Engineer: The target is an adenylate kinase from green plants, and the binder is an 81-residue miniprotein.

Target: MTWQVVASAKAEPLKVMISGAPASGKGTQCELITKKYDLVHIAAGDLLRAEVVAATENGKRAKEYMEKGQLVPDEIVVMMVKERLFQPDSQEKGWLLDGYPRSSSQAAALEDFGIHPDLFILLEVKLRLRTHHENVDAVLSVYKDITVKAC

Starting binder: QDDEEDKERRLFEVLVAAVDLAKALRRVFGSNATLVVVIDVDSDEEDADRLLEFLRSLLSEMRRRANSGSSFPRFSLSIPQ

Backbone model:
Amino acid sequence: MTWQVVASAKAEPLKVMISGAPASGKGTQCELITKKYDLVHIAAGDLLRAEVVAATENGKRAKEYMEKGQLVPDEIVVMMVKERLFQPDSQEKGWLLDGYPRSSSQAAALEDFGIHPDLFILLEVKLRLRTHHENVDAVLSVYKDITVKAC
Amino acid sequence: QDDEEDKERRLFEVLVAAVDLAKALRRVFGSNATLVVVIDVDSDEEDADRLLEFLRSLLSEMRRRANSGSSFPRFSLSIPQ
């Protein structure tokens, strides 16, 4: 009996997103997961800081907002994320995107660039404010295919 | 004291189960399927064990269906509260 080629043909790299409330040890667990599955770990905050330090075009734009204590516009961050995800290492190995998306607008922007995760992990806190819950629901509405909610 | 280590271990186990489930779902439903897992960061041991059992049970079912050659339309699953 010949070996099944189907297993080889299904070696498409994994695409994972994890976002939401802070969790103790999340960074460590993301490192363990990315090591276990050979994924590139992309922390959105680290990426943003690296772009600022390197004075890239998007980093310069982001720096102006950060110096004023303002949120960096979605259009700037999504471009940084898109460019990082399309790098050869991410495309070859797969990736874990940590800390993005955090809103429906951000999730929709990724979808518009054809960036679709295989897995989206959303971390939440039981005592969240109503407005915060609305943002969670909005993000989840972009990813409707299969939802498993932790009790 | 060791409570934080237990939470981190449970989170890791849930993440591993979720990744493995996502891989299995992709085999059954194709690359357009997205598995969404919502985790309460303050969940106690019982809630985390229940989630883990559910993810592992669903993983076994998806692997069984992949072996049978069945294809399924898109669907939504959630754990009842």
């Amino acid at each position: 009996m010949t070996w099944q080629v189907v297993a080889s043909a299904k070696a498409e790299p994994l695409k994972v997103m994890i976002s939401g409330a802070p969790a103790s040890g999340k960074g460590t667990q993301c490192e363990l997961i990315t090591k276990k599955y050979d994924l590139v770990h992309i922390a959105a905050g680290d990426l943003l800081r690296a772009e600022v330090v390197a004075a890239t075009e998007n980093g310069k734009r982001a720096k102006e907002y950060m110096e004023k204590g303002q949120l960096v516009p979605d259009e700037i961050v999504v471009m940084m994320v898109k460019e990082r995800l399309f790098q050869p290492d991410s495309q070859e190995k797969g990736w874990l995107l940590d800390g993005y998306p955090r809103s429906s607008s951000q999730a929709a922007a990724l979808e518009d660039f054809g960036i679709h995760p295989d897995l989206f992990i959303l971390l939440e806190v039981k005592l969240r404010l109503r407005t915060h819950h609305e943002n969670v629901d909005a993000v989840l509405s972009v990813y409707k295919d299969i939802t498993v909610k932790a009790c | 004291q060791d409570d934080e280590e237990d939470k981190e271990r449970r989170l890791f186990e849930v993440l591993v189960a979720a990744v493995d489930l996502a891989k299995a779902l992709r085999r059954v439903f194709g690359s357009n399927a997205t598995l969404v897992v919502v985790i309460d960061v303050d969940s106690d041991e019982e809630d985390a064990d229940r989630l883990l059992e559910f993810l592992r049970s669903l993983l076994s079912e998806m692997r069984r269906r992949a072996n049978s050659g069945s294809s399924f339309p898109r669907f939504s699953l959630s754990i009842p509260q």

How does it sit?

Analyst: The binder's first strand, around residues 34 to 40, pairs with two target strands, one running through Phe120 and Leu122, the other through Ile146 and Val148. Its first helix lies against the target's Gln29 to Tyr37, and its second touches the target's Val148 and Ala150. All structures and outcomes here are computed from models, not measured.

Engineer: The first step puts isoleucine in place of Leu15, glycine in place of Asn32, serine in place of Ala33 and proline in place of Asp40. What happens?

Analyst: It outperforms the start in silico, and all four changes carry forward as the running best. Binder Pro40, on the first strand, keeps target Lys126 and adds Ala150, while helical Ile15 adds target Gln29. The two loop positions still only graze the target. Extra packing may help, but no change is isolated.

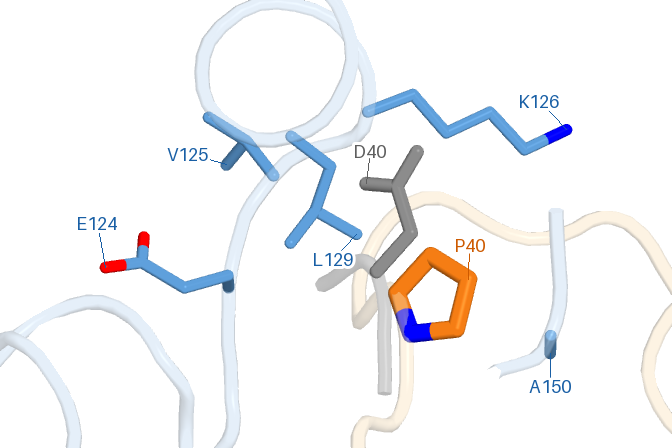
Proline in place of Asp40 near target Lys126 and Ala150, with the old side chain gray, the new orange and the target blue. Each close-up shows one of several predicted models, with close polar atoms joined by dashes; some don't hold up in repeat predictions, and the text doesn't count them.

Engineer: What about methionine in place of Val36, asparagine in place of Pro40, phenylalanine in place of Leu55 and valine in place of Gln81?

Analyst: That ranks worse. Binder Met36 reaches target Leu140, but Asn40 loosens from target Lys126 and Ala150, and Phe55, in the second helix, from target Val148. The binder's tail also loses a hydrogen bond to target Cys151.

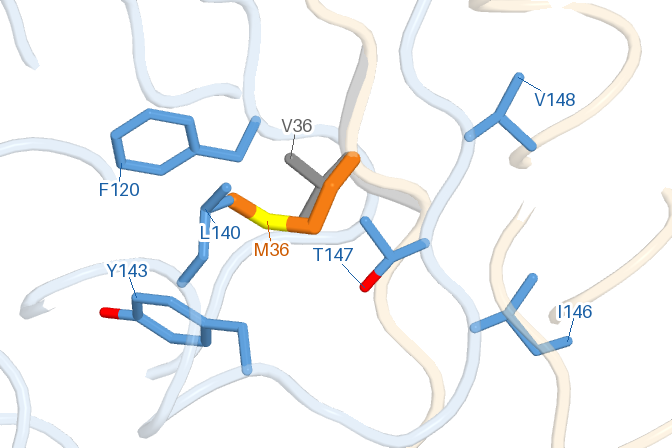
Methionine in place of Val36, with target Phe120, Leu140 and Tyr143.

Engineer: And tyrosine in place of Glu8, isoleucine in place of Phe12, leucine in place of Ala22 and threonine in place of Val41?

Analyst: The modelled interaction gets much weaker. In the binder's first helix, position 8 loses target Thr28, position 12 loses target Lys36, and both lose backbone hydrogen bonds to target Gln29. Binder Thr41 leaves target Ser24. The helix may sit less snugly.

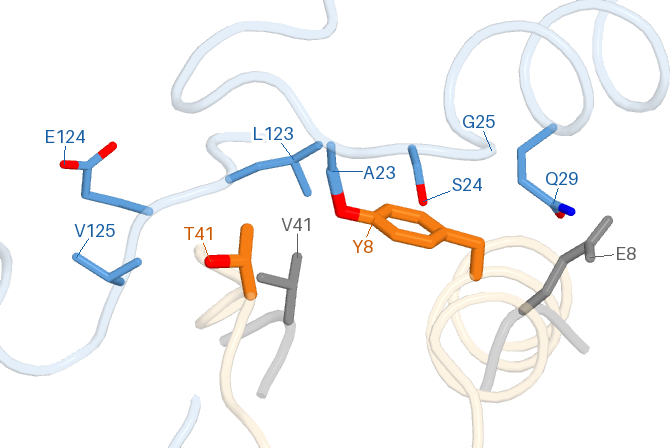
Threonine in place of Val41 and tyrosine in place of Glu8, with target Ser24, Gln29 and Leu123.

Engineer: How about tryptophan in place of Val16, phenylalanine in place of Pro40, methionine in place of Phe54 and tyrosine in place of Arg74?

Analyst: It underperforms in silico. Binder Trp16 adds target Tyr37 and Phe40 spreads from target Glu124 to Cys151, yet Met54 lets go of target Val148, and the salt bridge to target Asp145 disappears. Larger rings touch more without necessarily fitting better.

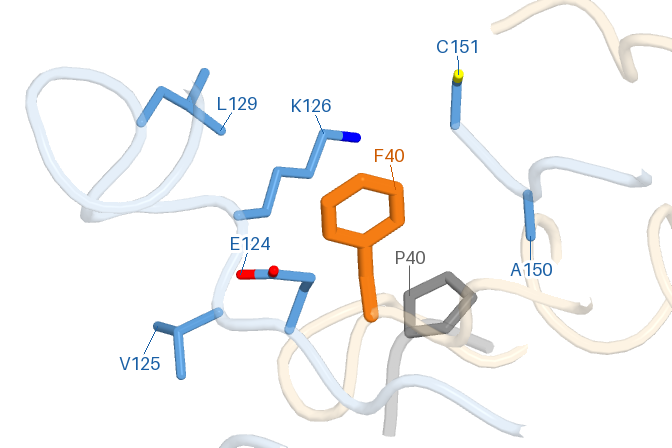
Phenylalanine in place of Pro40, with target Lys126, Leu129 and Cys151.

Engineer: Take alanine in place of Leu11, glycine in place of Ser33 and isoleucine in place of Val41.

Analyst: These are predicted to be tolerated, without gain, so the running best stands. Binder Ala11 mostly withdraws from target Gln29, Gly33 stays peripheral, and Ile41 adds packing on target Glu124 and Val125. A long side chain at 11 seems unnecessary.

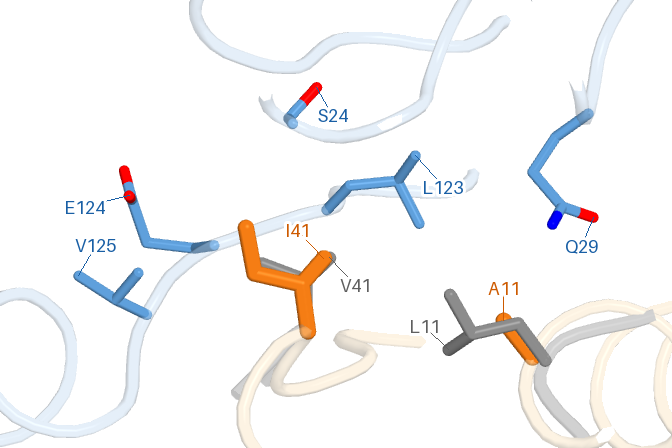
Isoleucine in place of Val41 and alanine in place of Leu11, with target Gln29, Glu124 and Val125.

Engineer: What of aspartate in place of Glu8, leucine in place of Val37, alanine in place of Ile39 and asparagine in place of Asp47?

Analyst: They are predicted to weaken binding. The strand pairing survives, but binder Ala39 is too short to pack on target Leu123, and neutral Asn47 loses the second helix's salt bridge to target Lys126. Either loss could matter.

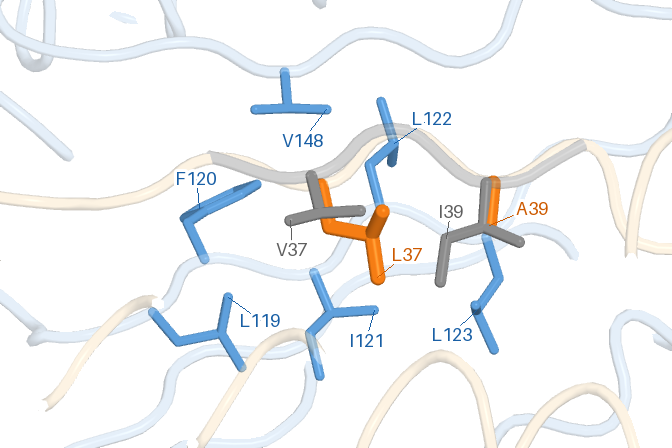
Leucine in place of Val37 and alanine in place of Ile39, with target Phe120, Leu122 and Leu123.

Engineer: Suppose alanine goes in place of Val38, tyrosine in place of Arg74 and leucine in place of Ile79.

Analyst: The ranking holds about level, and nothing carries forward. Binder Ala38 loses target Leu129 but keeps its backbone bonds, while Leu79, on the second strand, retains only target Ala150. Binder Arg74's salt bridge to target Asp145 goes again, so it looks dispensable.

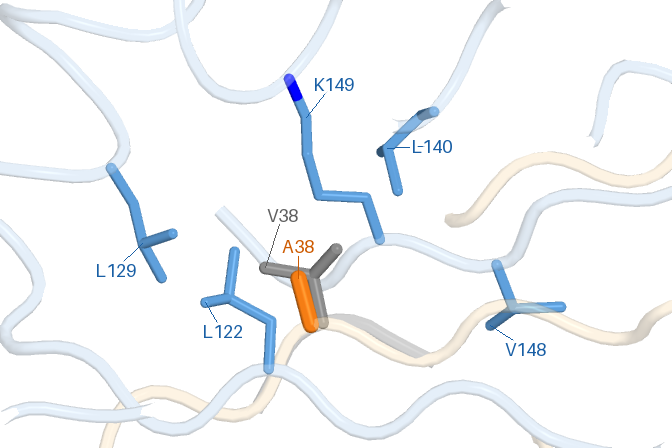
Alanine in place of Val38, with target Leu122, Leu129 and Lys149.

Engineer: And threonine in place of Leu11, isoleucine in place of Leu25 and valine in place of Phe75?

Analyst: This is predicted to be advantageous and becomes the running best. The three keep their respective target partners, Gln29, Ile146 and Asp145, so their own contacts don't explain it. Binder Leu77 gains a backbone bond to target Val148. Valine favors extended backbones and might help that neighboring strand settle.

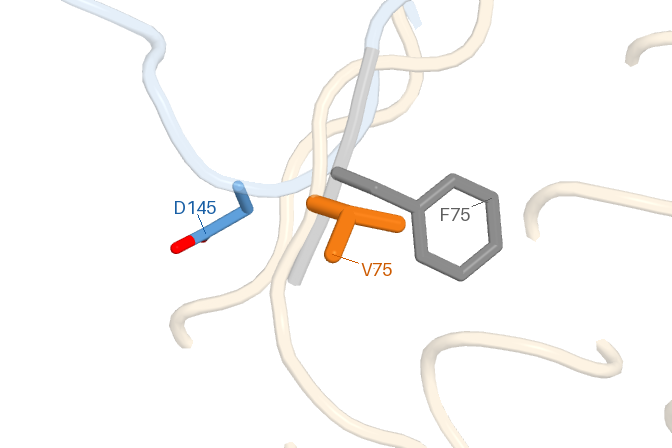
Valine in place of Phe75, with target Asp145.

Engineer: What follows from histidine in place of Leu55, phenylalanine in place of Leu58, methionine in place of Phe72 and valine in place of Ser78?

Analyst: The modelled interaction gets weaker. Binder positions 55 and 58 both leave target Val148, position 78 loses its light contacts, and 72 stays clear of the target. More polar histidine is plausibly a poorer cover for that valine than leucine.

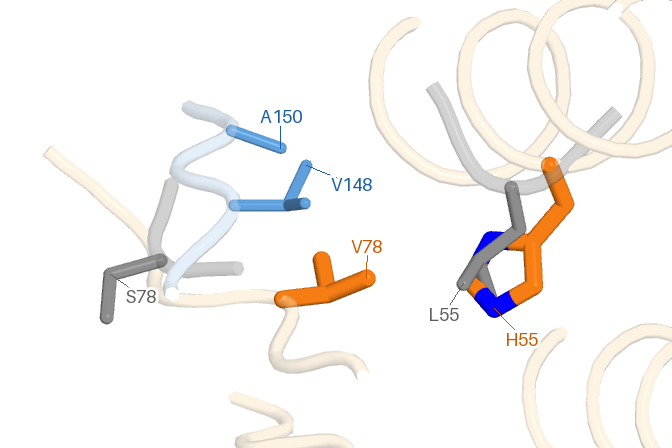
Valine in place of Ser78 and histidine in place of Leu55, with target Val148 and Ala150 and the old binder laid onto the new pose.

Engineer: How do valine in place of Ala18, lysine in place of Ser33 and methionine in place of Val75 fare?

Analyst: They rank about the same and aren't kept. Binder Val18 still packs on target Leu119. Lys33 forms a salt bridge with target Asp145, while Met75 loses its backbone bond to that residue, perhaps an even trade.

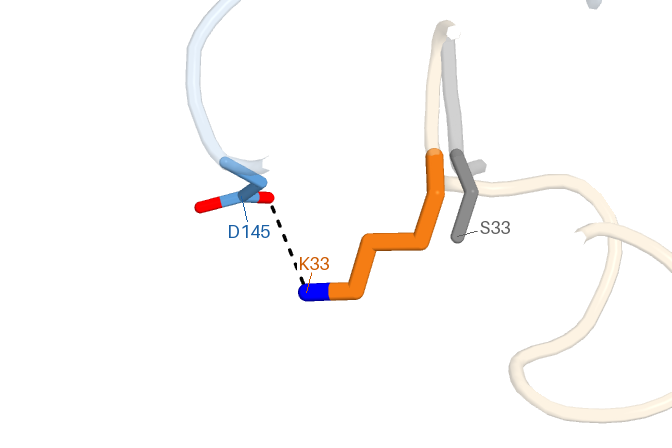
Lysine in place of Ser33, with target Asp145.

Engineer: Consider glutamate in place of Ile15, glycine in place of Ala18, methionine in place of Leu35 and methionine in place of Ile79.

Analyst: That is predicted to be severely damaging, and the complex has no reliable arrangement, so new contacts can't be read. In the running best, binder Ile15 packs on target Ile33 and Ile121, and Ala18 and Leu35 on target Leu119. Burying a charge there would likely be costly, and glycine tends to destabilize helices.

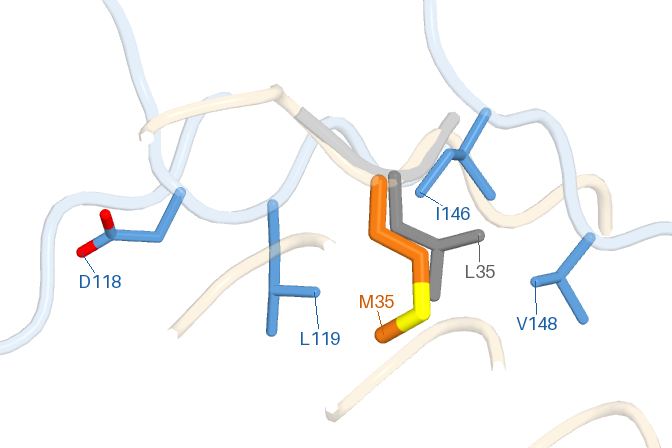
Methionine in place of Leu35, with target Leu119, Ile146 and Val148.

Engineer: What about alanine in place of Glu8, tyrosine in place of Phe12, glycine in place of Ser31 and isoleucine in place of Val38?

Analyst: Predicted binding is essentially unchanged, so the running best stays. Binder Ile38 extends its hydrophobic packing to target Leu140. Meanwhile Ala8 loses target Thr28, Tyr12 loses target Ile33, and Gly31 drops a bond to target His116. Those contacts appear negotiable.

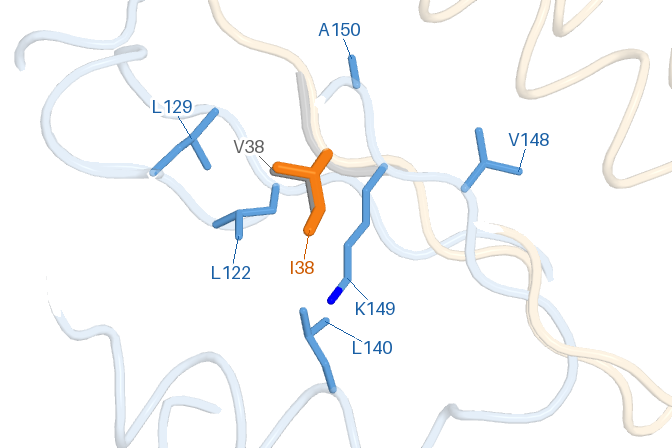
Isoleucine in place of Val38, with target Leu122, Leu129 and Leu140.

Engineer: And arginine in place of Ala22, leucine in place of Val37, threonine in place of Ser76 and tyrosine in place of Leu77?

Analyst: This step ranks worse. Binder Arg22 gains a salt bridge to target Asp118, but Arg26 loses its bonds to the target's Glu12 and Pro13 backbone, so the arginines may compete. Binder Leu37 adds packing on target Val148, while Tyr77 shifts its pairing from target Thr147 and Val148 to Lys149.

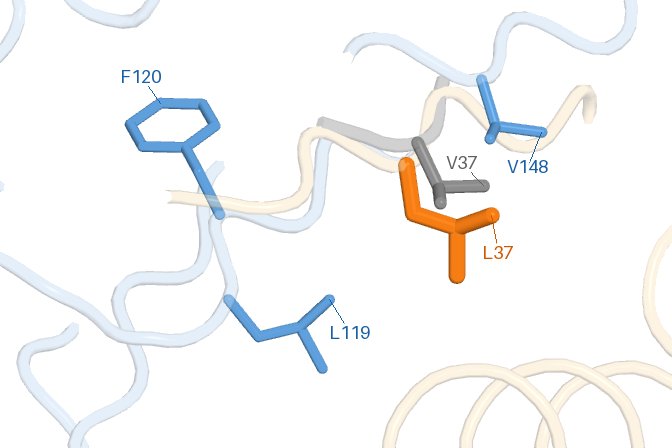
Leucine in place of Val37, with target Leu119, Phe120 and Val148.

Engineer: Take methionine in place of Ala22, asparagine in place of Leu35 and methionine in place of Gln81.

Analyst: It underperforms by a wide margin in silico. Binder Asn35 keeps the strand pairing and adds a hydrogen bond to target Asp118, but loses target Leu119 and Val148. Both methionines add contacts. A polar amide in that hydrophobic patch is the likeliest cause.

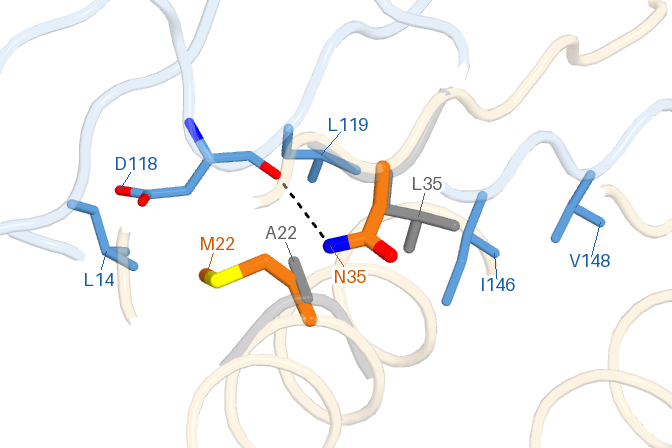
Asparagine in place of Leu35 and methionine in place of Ala22, with target Leu14, Asp118, Leu119 and Val148.

Engineer: What of aspartate in place of Val38, glutamate in place of Leu55, leucine in place of Arg74 and tyrosine in place of Leu77?

Analyst: They are predicted to weaken binding sharply. Binder Asp38 sits near the like-charged target Glu124 and loses its backbone bonds to target Val148 and Ala150. Binder Glu55 and Tyr77 lose steady contact too. Since alanine and isoleucine were tolerated at 38, charge looks more troublesome there than size.

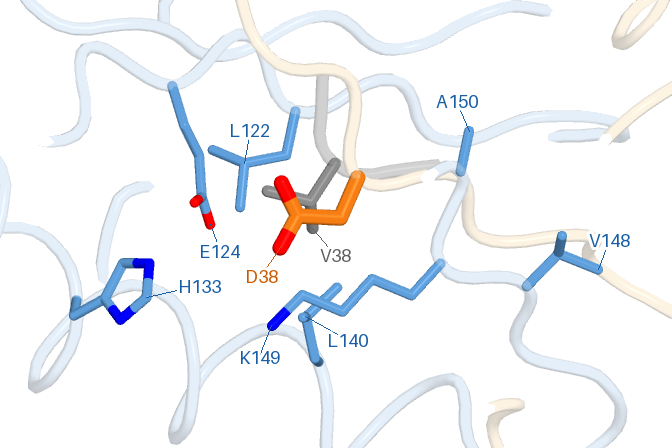
Aspartate in place of Val38, with target Leu122, Glu124 and Val148.

Engineer: How about serine in place of Glu8, isoleucine in place of Val36 and tyrosine in place of Val37?

Analyst: That ranks far worse. Binder Ser8 adds a hydrogen bond to target Gln29, and Ile36 and Tyr37 reach target Leu140 and Ala150. However, backbone bonds from binder 36 to target Ile146 and from 38 to target Val148 vanish. The added bulk may pry the strands apart.

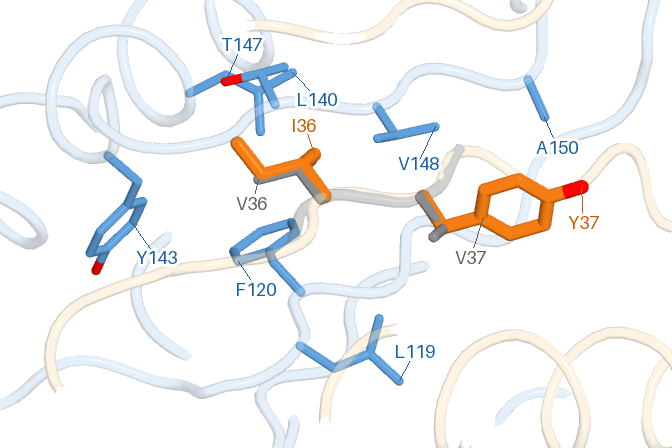
Isoleucine in place of Val36 and tyrosine in place of Val37, with target Phe120, Leu140 and Ala150.

Engineer: And leucine in place of Ile15, arginine in place of Lys23, lysine in place of Arg26 and phenylalanine in place of Leu77?

Analyst: The modelled interaction weakens. Binder Leu15 keeps the same partners and Arg23 packs on target Leu14 and Tyr37. Lys26 keeps the salt bridge to target Asp118 but loses the one to Glu12, perhaps lacking arginine's broad tip. Binder Phe77 shifts its pairing to target Lys149.

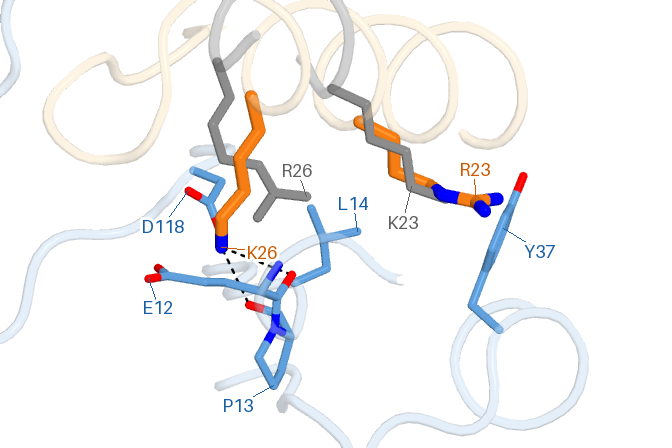
Lysine in place of Arg26 and arginine in place of Lys23, with target Glu12, Tyr37 and Asp118.

Engineer: What about tyrosine in place of Phe12, asparagine in place of Val19 and aspartate in place of Pro40?

Analyst: The set is predicted to be highly damaging, leaving no trustworthy pose. Binder Val19 had packed on target Leu14 and Tyr37, and Pro40 on target Leu129 and Ala150. Tyr12 was tolerated earlier and Asp40 was in the start, so suspicion falls on polar Asn19, though the combination could matter.

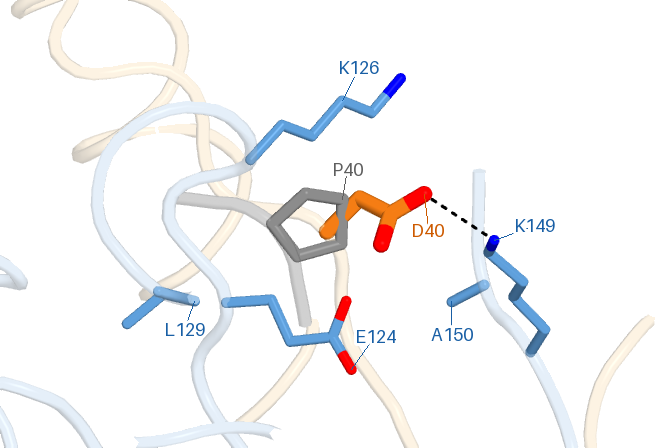
Aspartate in place of Pro40, with target Lys126, Leu129 and Ala150.

Engineer: Which design comes out best?

Analyst: The one carrying the changes from the first and eighth steps. It ranks better than the start, with a confidently predicted interface.

Final binder: QDDEEDKERRTFEVIVAAVDLAKAIRRVFGSGSTLVVVIPVDSDEEDADRLLEFLRSLLSEMRRRANSGSSFPRVSLSIPQ

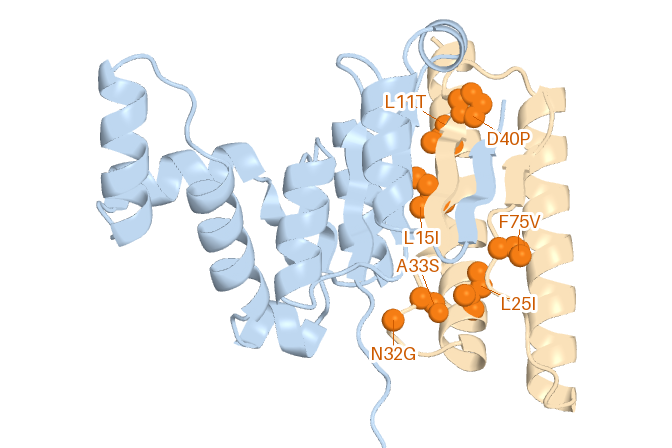
The whole final complex, with the target pale blue, the binder pale orange and side chains that differ from the start as orange spheres.

Engineer: What does this target want from a binder?

Analyst: The predictions favor a strand paired with both target strands, with leucine at binder position 35, valines at 36 and 37, a small or branched hydrophobic residue at 38, isoleucine at 39 and proline at 40. They favor nonpolar side chains at binder 15 and 19, Arg26 facing target Glu12 and Asp118, Asp47 facing target Lys126, and Leu55 and Leu77 beside target Val148. Binder positions 11, 33 and 74 look flexible.

Because changes came in groups, each preference is an inference. The predictions argue against polar or charged residues at binder 15, 19, 35 and 55, negative charge at 38, extra bulk at 22, 36 and 37, and aromatic rings at 77.